# A nanobody against a deazaflavin-dependent oxidoreductase

The target is a bacterial deazaflavin-dependent oxidoreductase of the nitroreductase family.

Target sequence: MSDWNAQVIAEFRANGGKVGGPFEGAPMIIVHAVGAKTGAVREVPLVYLPEDDGTMVIIASAGGAPKHPAWYHNLKANPRIEVEVGTERFAVTAEEIRDEERDLLWERIVAWRPGFGEYQEKTDRIIPLFRLT

Starting nanobody, numbered sequentially rather than by an antibody scheme: EVKLVESGGGLVQPGGSLRLSCAASGSITNYNLLGWYRQTPGKQRDLVADITSGGSTNYGDSVKGRFTISRDNTKNTVYLQMNSLKPEDTAVYYCYGEIVANIGYWGQGTQVTVSS

Predicted structure:
């Protein structure tokens, strides 16, 4: 059985953190999320927003589904995680961005990739953002 | 150029069955997760069922035991078998496909109406 996430991750690792096709030119990150209850690590490939200061922002959009994705809850419970960017793997701390800072950053995210704005239109939940430092 | 196309909706009597299909075509045909949500006017979309490329399934509480999701990875198609349909199952059913955890796509929806 093929596993699409495994294929994306394999391409990411083989090509210096780049994945082609629908992700051509997109900044990609692999988040090693730690299960809130199980402690099991899951590799979660995401598109992320790189910041000028070298931090990274990830978006818990889940396509605009009404509930936060499982990895949101895992990061809230276990915020110290490892990530892969480019060819490097390193530790970061995930902090949820709130209030005015979240709203300003959200405007930048939608300007950068309008599809995220379309996701927000499908749900009443406020799509969370994490800063990885 | 991204296409998720639903089919199989329609009018059915209570207690009846329908089978929905959603075919992924266009520039994106491989998905980590394919599934179904439904929506009634004035409400958010609710999860009906989803299935990963590895075959793991998840169901909304109101449909467990009555609906079955299945997936053909060679055709990039997801199916929803809906049995023992009730009037409260009346909704627009949307196909959803997720390529990575924060990037997904929706179909245009197909109406299912359960009415005597």
């Amino acid at each position: 059985m093929s596993d699409w996430n495994a294929q994306v991750i394999a391409e990411f690792r083989a090509n210096g953190g780049k994945v082609g096709g629908p992700f051509e030119g997109a900044p990609m990150i692999i988040v090693h999320a730690v299960g809130a209850k199980t402690g099991a690590v899951r590799e979660v490939p995401l598109v992320y927003l790189p910041e000028d200061d070298g931090t990274m922002v990830i978006i818990a959009s889940a396509g605009g589904a009404p509930k936060h994705p499982a990895w949101y809850h895992n990061l809230k419970a276990n915020p110290r995680i490892e990530v892969e960017v480019g060819t490097e793997r390193f530790a970061v701390t995930a902090e949820e961005i709130r209030d005015e800072e979240r709203d300003l950053l959200w405007e930048r995210i939608v300007a950068w990739r309008p599809g995220f704005g379309e996701y927000q239109e499908k749900t009443d939940r406020i799509i969370p953002l994490f800063r990885l430092t | 150029e991204v296409k998720l196309v639903e089919s199989g909706g329609g009018l059915v009597q209570p207690g009846g069955s329908l089978r929905l299909s959603c075919a992924a075509s266009g520039s994106i045909t491989n998905y980590n997760l394919l599934g179904w949500y439904r929506q009634t006017p004035g409400k958010q979309r609710d999860l009906v069922a989803d299935i990963t490329s590895g075959g793991s399934t998840n169901y909304g509480d109101s449909v467990k035991g009555r609906f079955t999701i299945s997936r053909d990875n060679t055709k990039n198609t997801v199916y929803l078998q809906m049995n023992s349909l009730k009037p409260e199952d009346t909704a627009v059913y949307y196909c959803y496909g997720e390529i990575v955890a924060n990037i997904g796509y929706w179909g245009q929806g197909t109406q299912v109406t359960v009415s005597s």

All structures and binding effects described here are computed, not measured.

## The contacts around target Phe23 and Trp4

The first mutant, Val100Ile in CDR3, is predicted to bind more tightly than the starting nanobody. Valine rests against target Phe23 and Pro45; isoleucine keeps both and also reaches Val8, Met28 and Leu46. Its extra carbon probably fills this hydrophobic patch better, although neighboring binder residues lose contact with target Pro22. This mutant becomes the current lead.

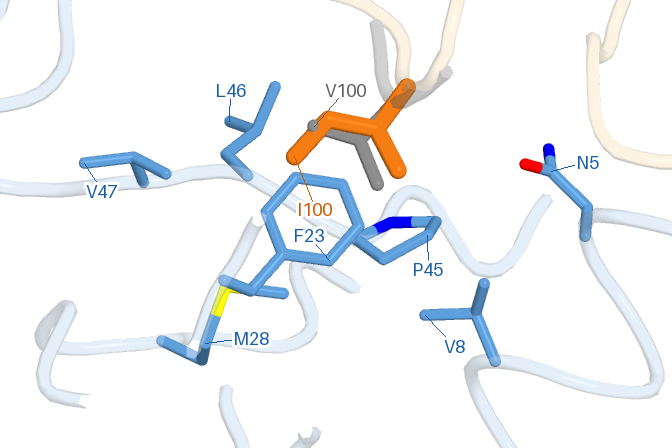
Val100Ile near target Val8, Phe23, Met28, Pro45 and Leu46, with the old side chain gray, the new one orange and target residues blue. The close-ups each come from a single predicted structure, whose polar contacts are dashed; only those that persist from model to model count as bonds in the text.

Asn30Arg, in CDR1, comes out ahead in the prediction and is carried forward. Both residues lie against target Trp4 and hydrogen-bond to it through their own backbone, so the contacts do not explain the gain. Positive charge may suit this region, where the target carries Asp3.

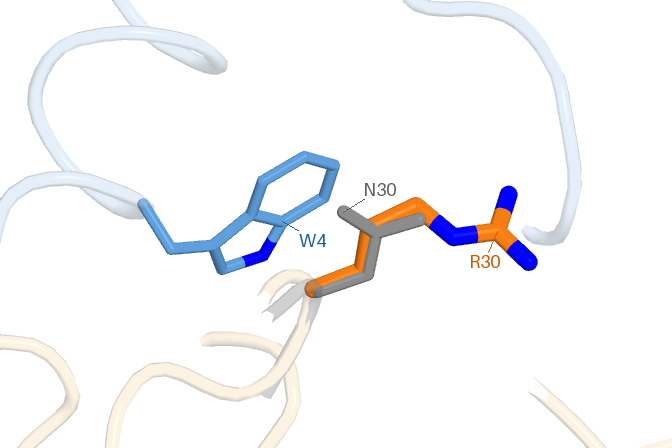
Asn30Arg beside target Trp4.

## The end of CDR3 and the CDR1 edge

Gly104Ile is expected to reduce affinity sharply. The glycine backbone hydrogen-bonds to target Tyr119, whereas the mutant cannot be placed reliably on the target. A branched side chain probably has no room beside the target loop at Ala62 and Gly63.

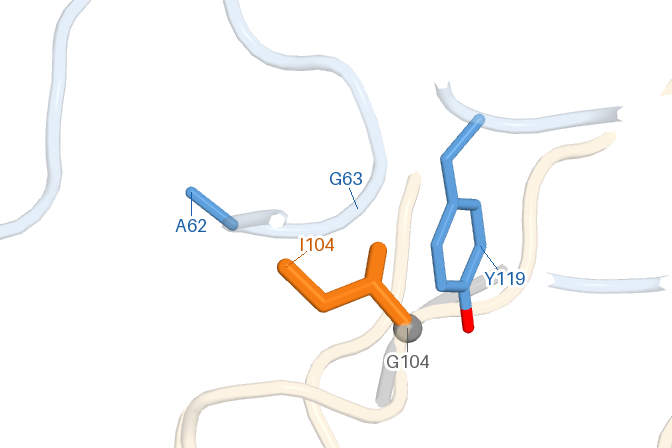
Gly104Ile with target Ala62, Gly63 and Tyr119.

The double mutant Arg30Pro/Tyr31Phe falls behind the current lead in the prediction. Proline still touches target Trp4 but loses the backbone hydrogen bond, consistent with its lack of an amide hydrogen. Residue 31 only grazes Trp4 in either form. Proline is the likelier cause, but the mutations are not tested separately.

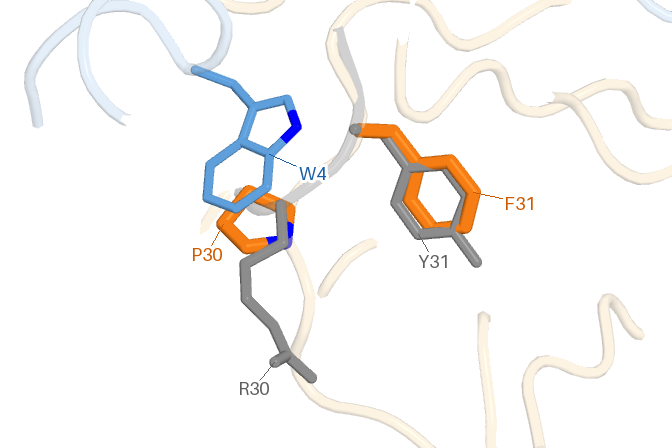
Arg30Pro/Tyr31Phe beside target Trp4.

Ile103Leu is predicted to be harmless, with no clear benefit. Leucine keeps isoleucine's contacts with target Phe23, Val47 and Phe116 and adds Tyr119. This nonpolar pocket seems to accept either shape, and the current lead retains isoleucine.

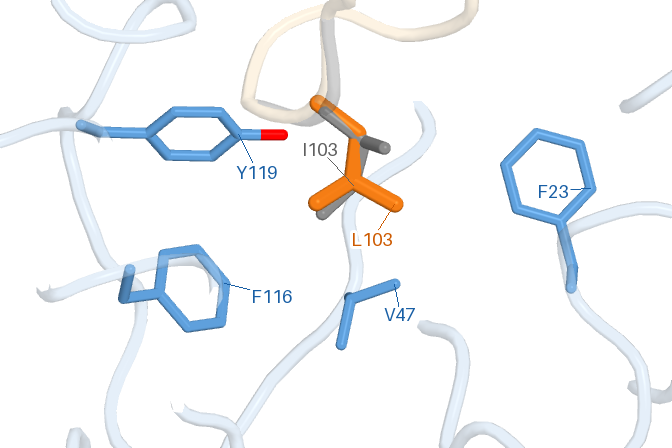
Ile103Leu among target Phe23, Val47, Phe116 and Tyr119.

With Gly104Arg, the nanobody is predicted to bind far more weakly. As with isoleucine, no dependable arrangement of the complex emerges, leaving the bond to target Tyr119 in doubt. Since these side chains differ so much in chemistry, their shared bulk is the probable obstacle.

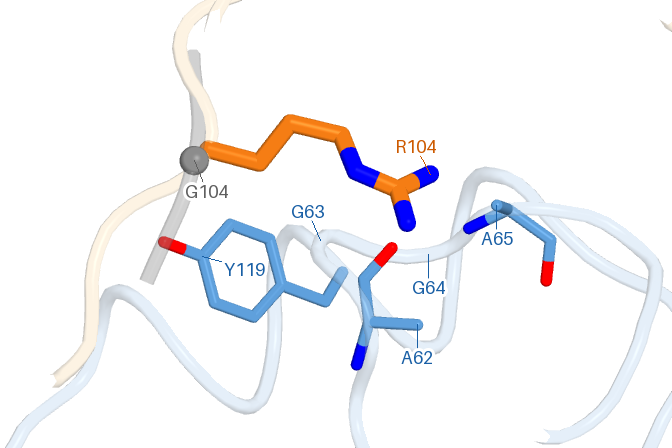
Gly104Arg, laid onto the earlier design's pose, near target Ala62, Gly63, Gly64, Ala65 and Tyr119.

## CDR1 and the target's N-terminus

Arg30Asp comes out far behind in the prediction. Aspartate preserves both the backbone hydrogen bond and the packing with target Trp4, so again the contacts offer no explanation. The order of arginine, then asparagine, then aspartate suggests a local preference for positive charge.

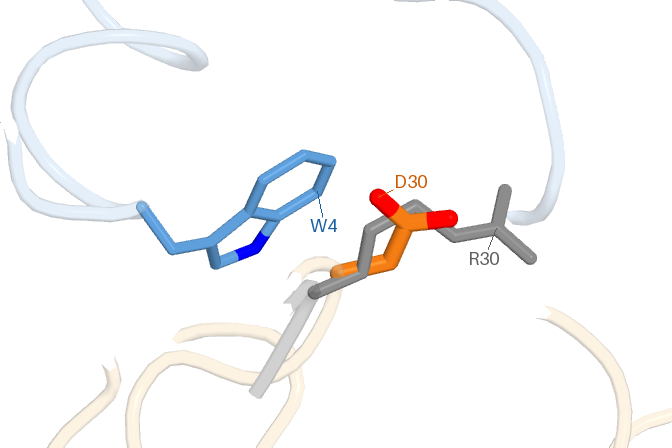
Arg30Asp beside target Trp4.

Asn32Tyr/Asn102Thr is predicted to be very harmful, and its position on the target is uncertain. In the current lead, Asn32 hydrogen-bonds to target Ser2 and touches Asn5. Asn102, in CDR3, lies against target Leu46, bonds to the backbones of Val47 and Ile59, and uses its own backbone to engage Ser61. Shorter, branched threonine may be unable to sustain that network, though either mutation could contribute.

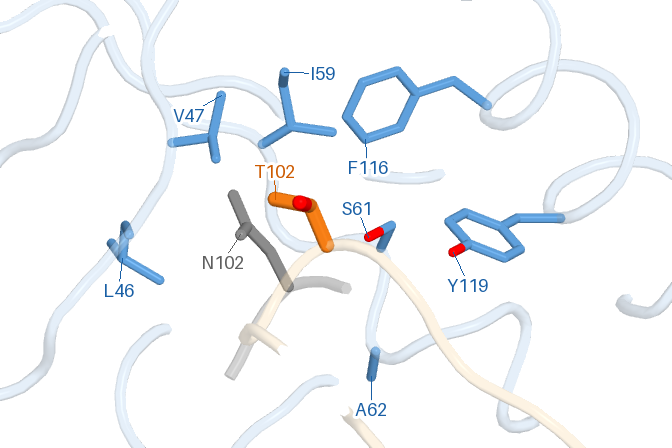
Asn102Thr with target Leu46, Val47, Ile59 and Ser61.

Tyr31Trp is expected to reduce affinity. The larger ring, like tyrosine, makes only marginal contact with target Trp4. Nearby binder residues gain contacts, including a hydrogen bond from Arg30 to target Gln7, while Ile103 loses target Phe23. The added bulk may shift the fit without contributing much itself.

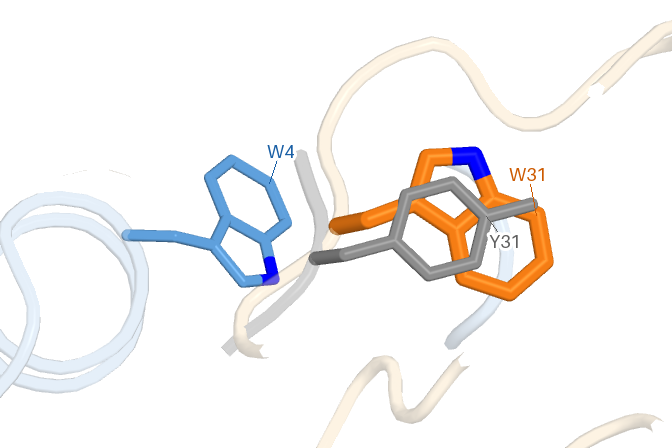
Tyr31Trp beside target Trp4.

Weaker binding is also predicted for Asn32Ile. Isoleucine lies against target Ser2, Trp4 and Asn5 but cannot make asparagine's hydrogen bond to Ser2. Binder Ser53 loses its bond to the Trp4 backbone as well. At this polar edge, extra packing appears to be a poor substitute for hydrogen bonding.

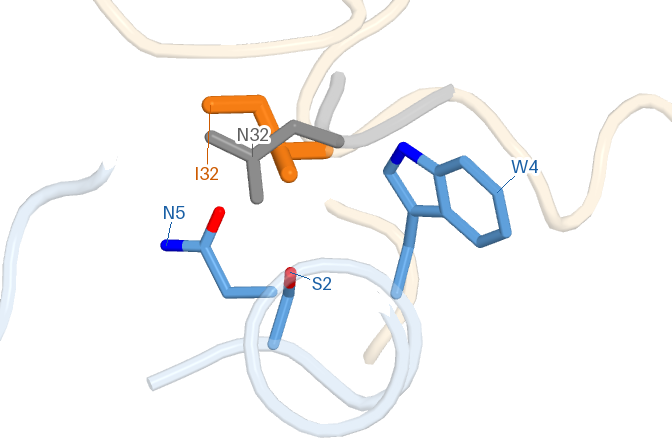
Asn32Ile with target Ser2, Trp4 and Asn5.

## CDR3 along the target's strands

Ala101Trp/Asn102Ala is expected to reduce affinity greatly, and no trustworthy model of the complex results. Ala101 sits within light reach of target Val44, Pro45, Leu46, Ala62 and Trp71, a space that tryptophan may overfill. Alanine at 102, meanwhile, has no side-chain group to bond with the target backbone. Either change could account for the loss.

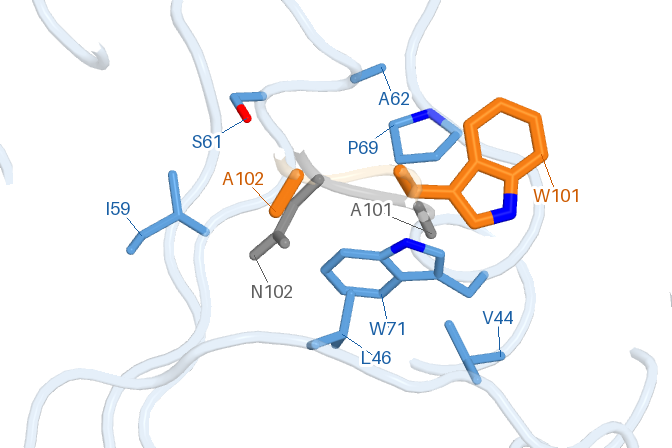
Ala101Trp/Asn102Ala near target Val44, Leu46, Ile59, Ser61, Ala62 and Trp71.

Asn102Asp/Gly104Ala is predicted to be helpful and becomes the current lead. Aspartate, nearly identical to asparagine in shape, retains the contacts with target Leu46, Val47 and Ser61 but gives up the bond to Ile59. Alanine preserves the backbone bond to Tyr119, so a methyl group apparently fits at 104. Elsewhere, binder Asn32 gains hydrogen bonds to target Asn5, while some packing against the loop from Gly63 to Pro66 is lost. The contacts do not clearly explain the improvement, and neither mutation can be credited alone.

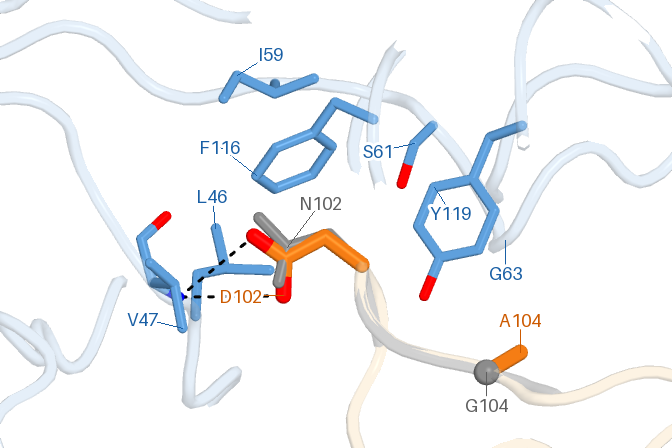
Asn102Asp/Gly104Ala with target Leu46, Val47, Ile59, Ser61, Gly63 and Tyr119.

## The rim of the interface

Ser53Asp/Glu98Gln is expected to enhance affinity, and both mutations are kept. In CDR2, Ser53 only brushes the target's N-terminal residues, whereas aspartate meets Ser2 and hydrogen-bonds to the backbones of Asp3 and Trp4. A carboxylate is well suited to the exposed amide groups at the start of a helix. Residue 98 has no persistent target contact in either form, but removing its charge could still matter, so the gain belongs to the pair. Binder Ile100 no longer reaches target Val8.

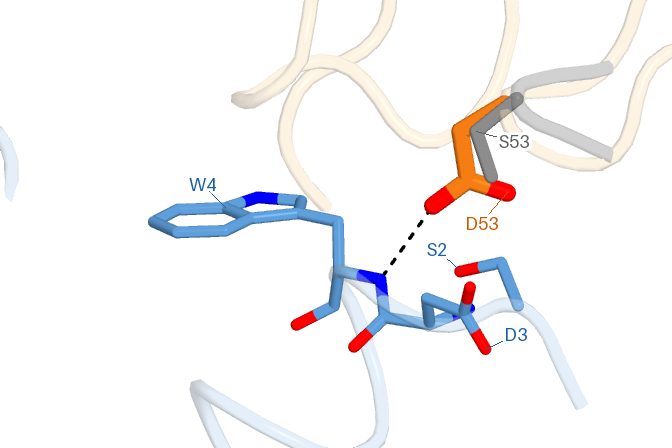
Ser53Asp with target Ser2, Asp3 and Trp4.

Tyr96Met leaves predicted binding about the same and is not adopted. Tyrosine hydrogen-bonds to the backbone of target Ala62 and touches Ala65, while methionine makes no lasting contact. Those interactions therefore seem to contribute little.

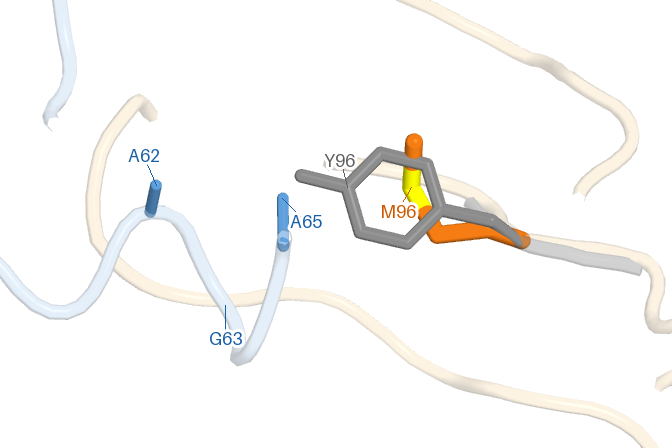
Tyr96Met near target Ala62, Gly63 and Ala65.

Asn32Tyr on its own is predicted to bind more weakly than the current lead. The ring spreads over target Ser2, Trp4 and Asn5, but the hydrogen bond to Asn5 disappears, a trade resembling that of isoleucine. The milder loss suggests that Asn102Thr contributed to the earlier double mutant's decline, although the backgrounds differ.

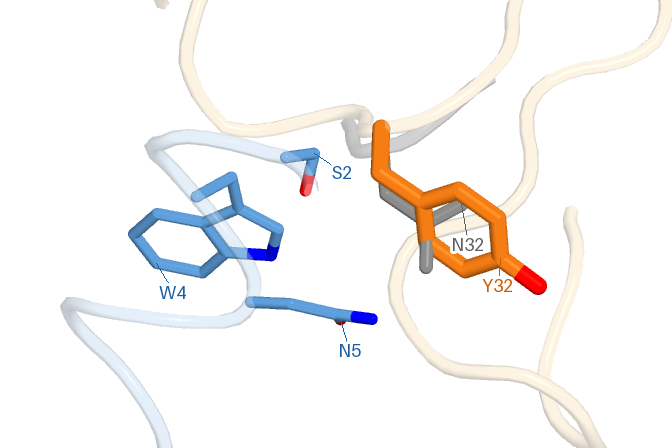
Asn32Tyr with target Ser2, Trp4 and Asn5.

## What the target wants from a binder

The best design combines Asn30Arg/Ser53Asp/Glu98Gln/Val100Ile/Asn102Asp/Gly104Ala. It comes out far ahead of the starting nanobody in the prediction, with a confidently modelled interface.

Final sequence: EVKLVESGGGLVQPGGSLRLSCAASGSITRYNLLGWYRQTPGKQRDLVADITDGGSTNYGDSVKGRFTISRDNTKNTVYLQMNSLKPEDTAVYYCYGQIIADIAYWGQGTQVTVSS

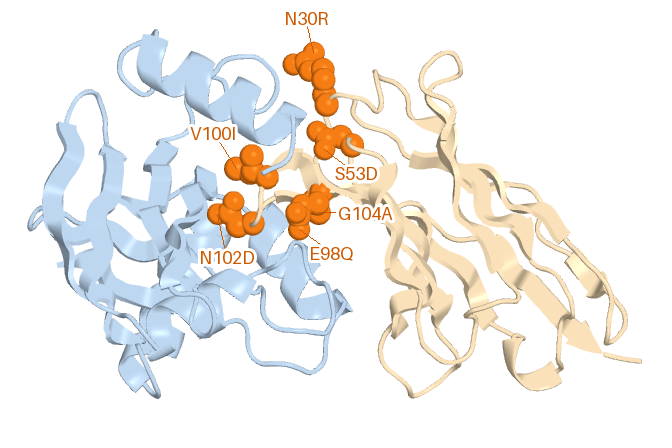
The final complex, with the target pale blue, the binder pale orange and side chains that differ from the start as orange spheres.

CDR3 carries the core of the interface. The predictions favor isoleucine at 100 against target Phe23, Met28, Pro45 and Leu46, and isoleucine or leucine at 103 against Val47 and Phe116. Between them, they favor alanine at 101 and aspartate or asparagine at 102 to bond with the target backbone, though alternatives there are tested only in pairs. Position 104 should stay as small as glycine or alanine.

At the target's N-terminus, the predictions favor arginine at binder position 30, tyrosine at 31, hydrogen-bonding asparagine at 32, and aspartate at 53 together with glutamine at 98. Ile99 bridges target Trp4, Pro22 and Phe23, while framework residues Tyr37, Gln44, Arg45 and Trp106 cover the loop around Pro66 and the stretch from Lys122 to Asp124; none of these binder positions is varied.

The changes predicted to be most worth avoiding are bulk at 104, negative charge at 30, and the paired mutations that strip position 102 of its asparagine-like shape. Trading the hydrogen bonds at 32 for hydrophobic contact is also disfavored.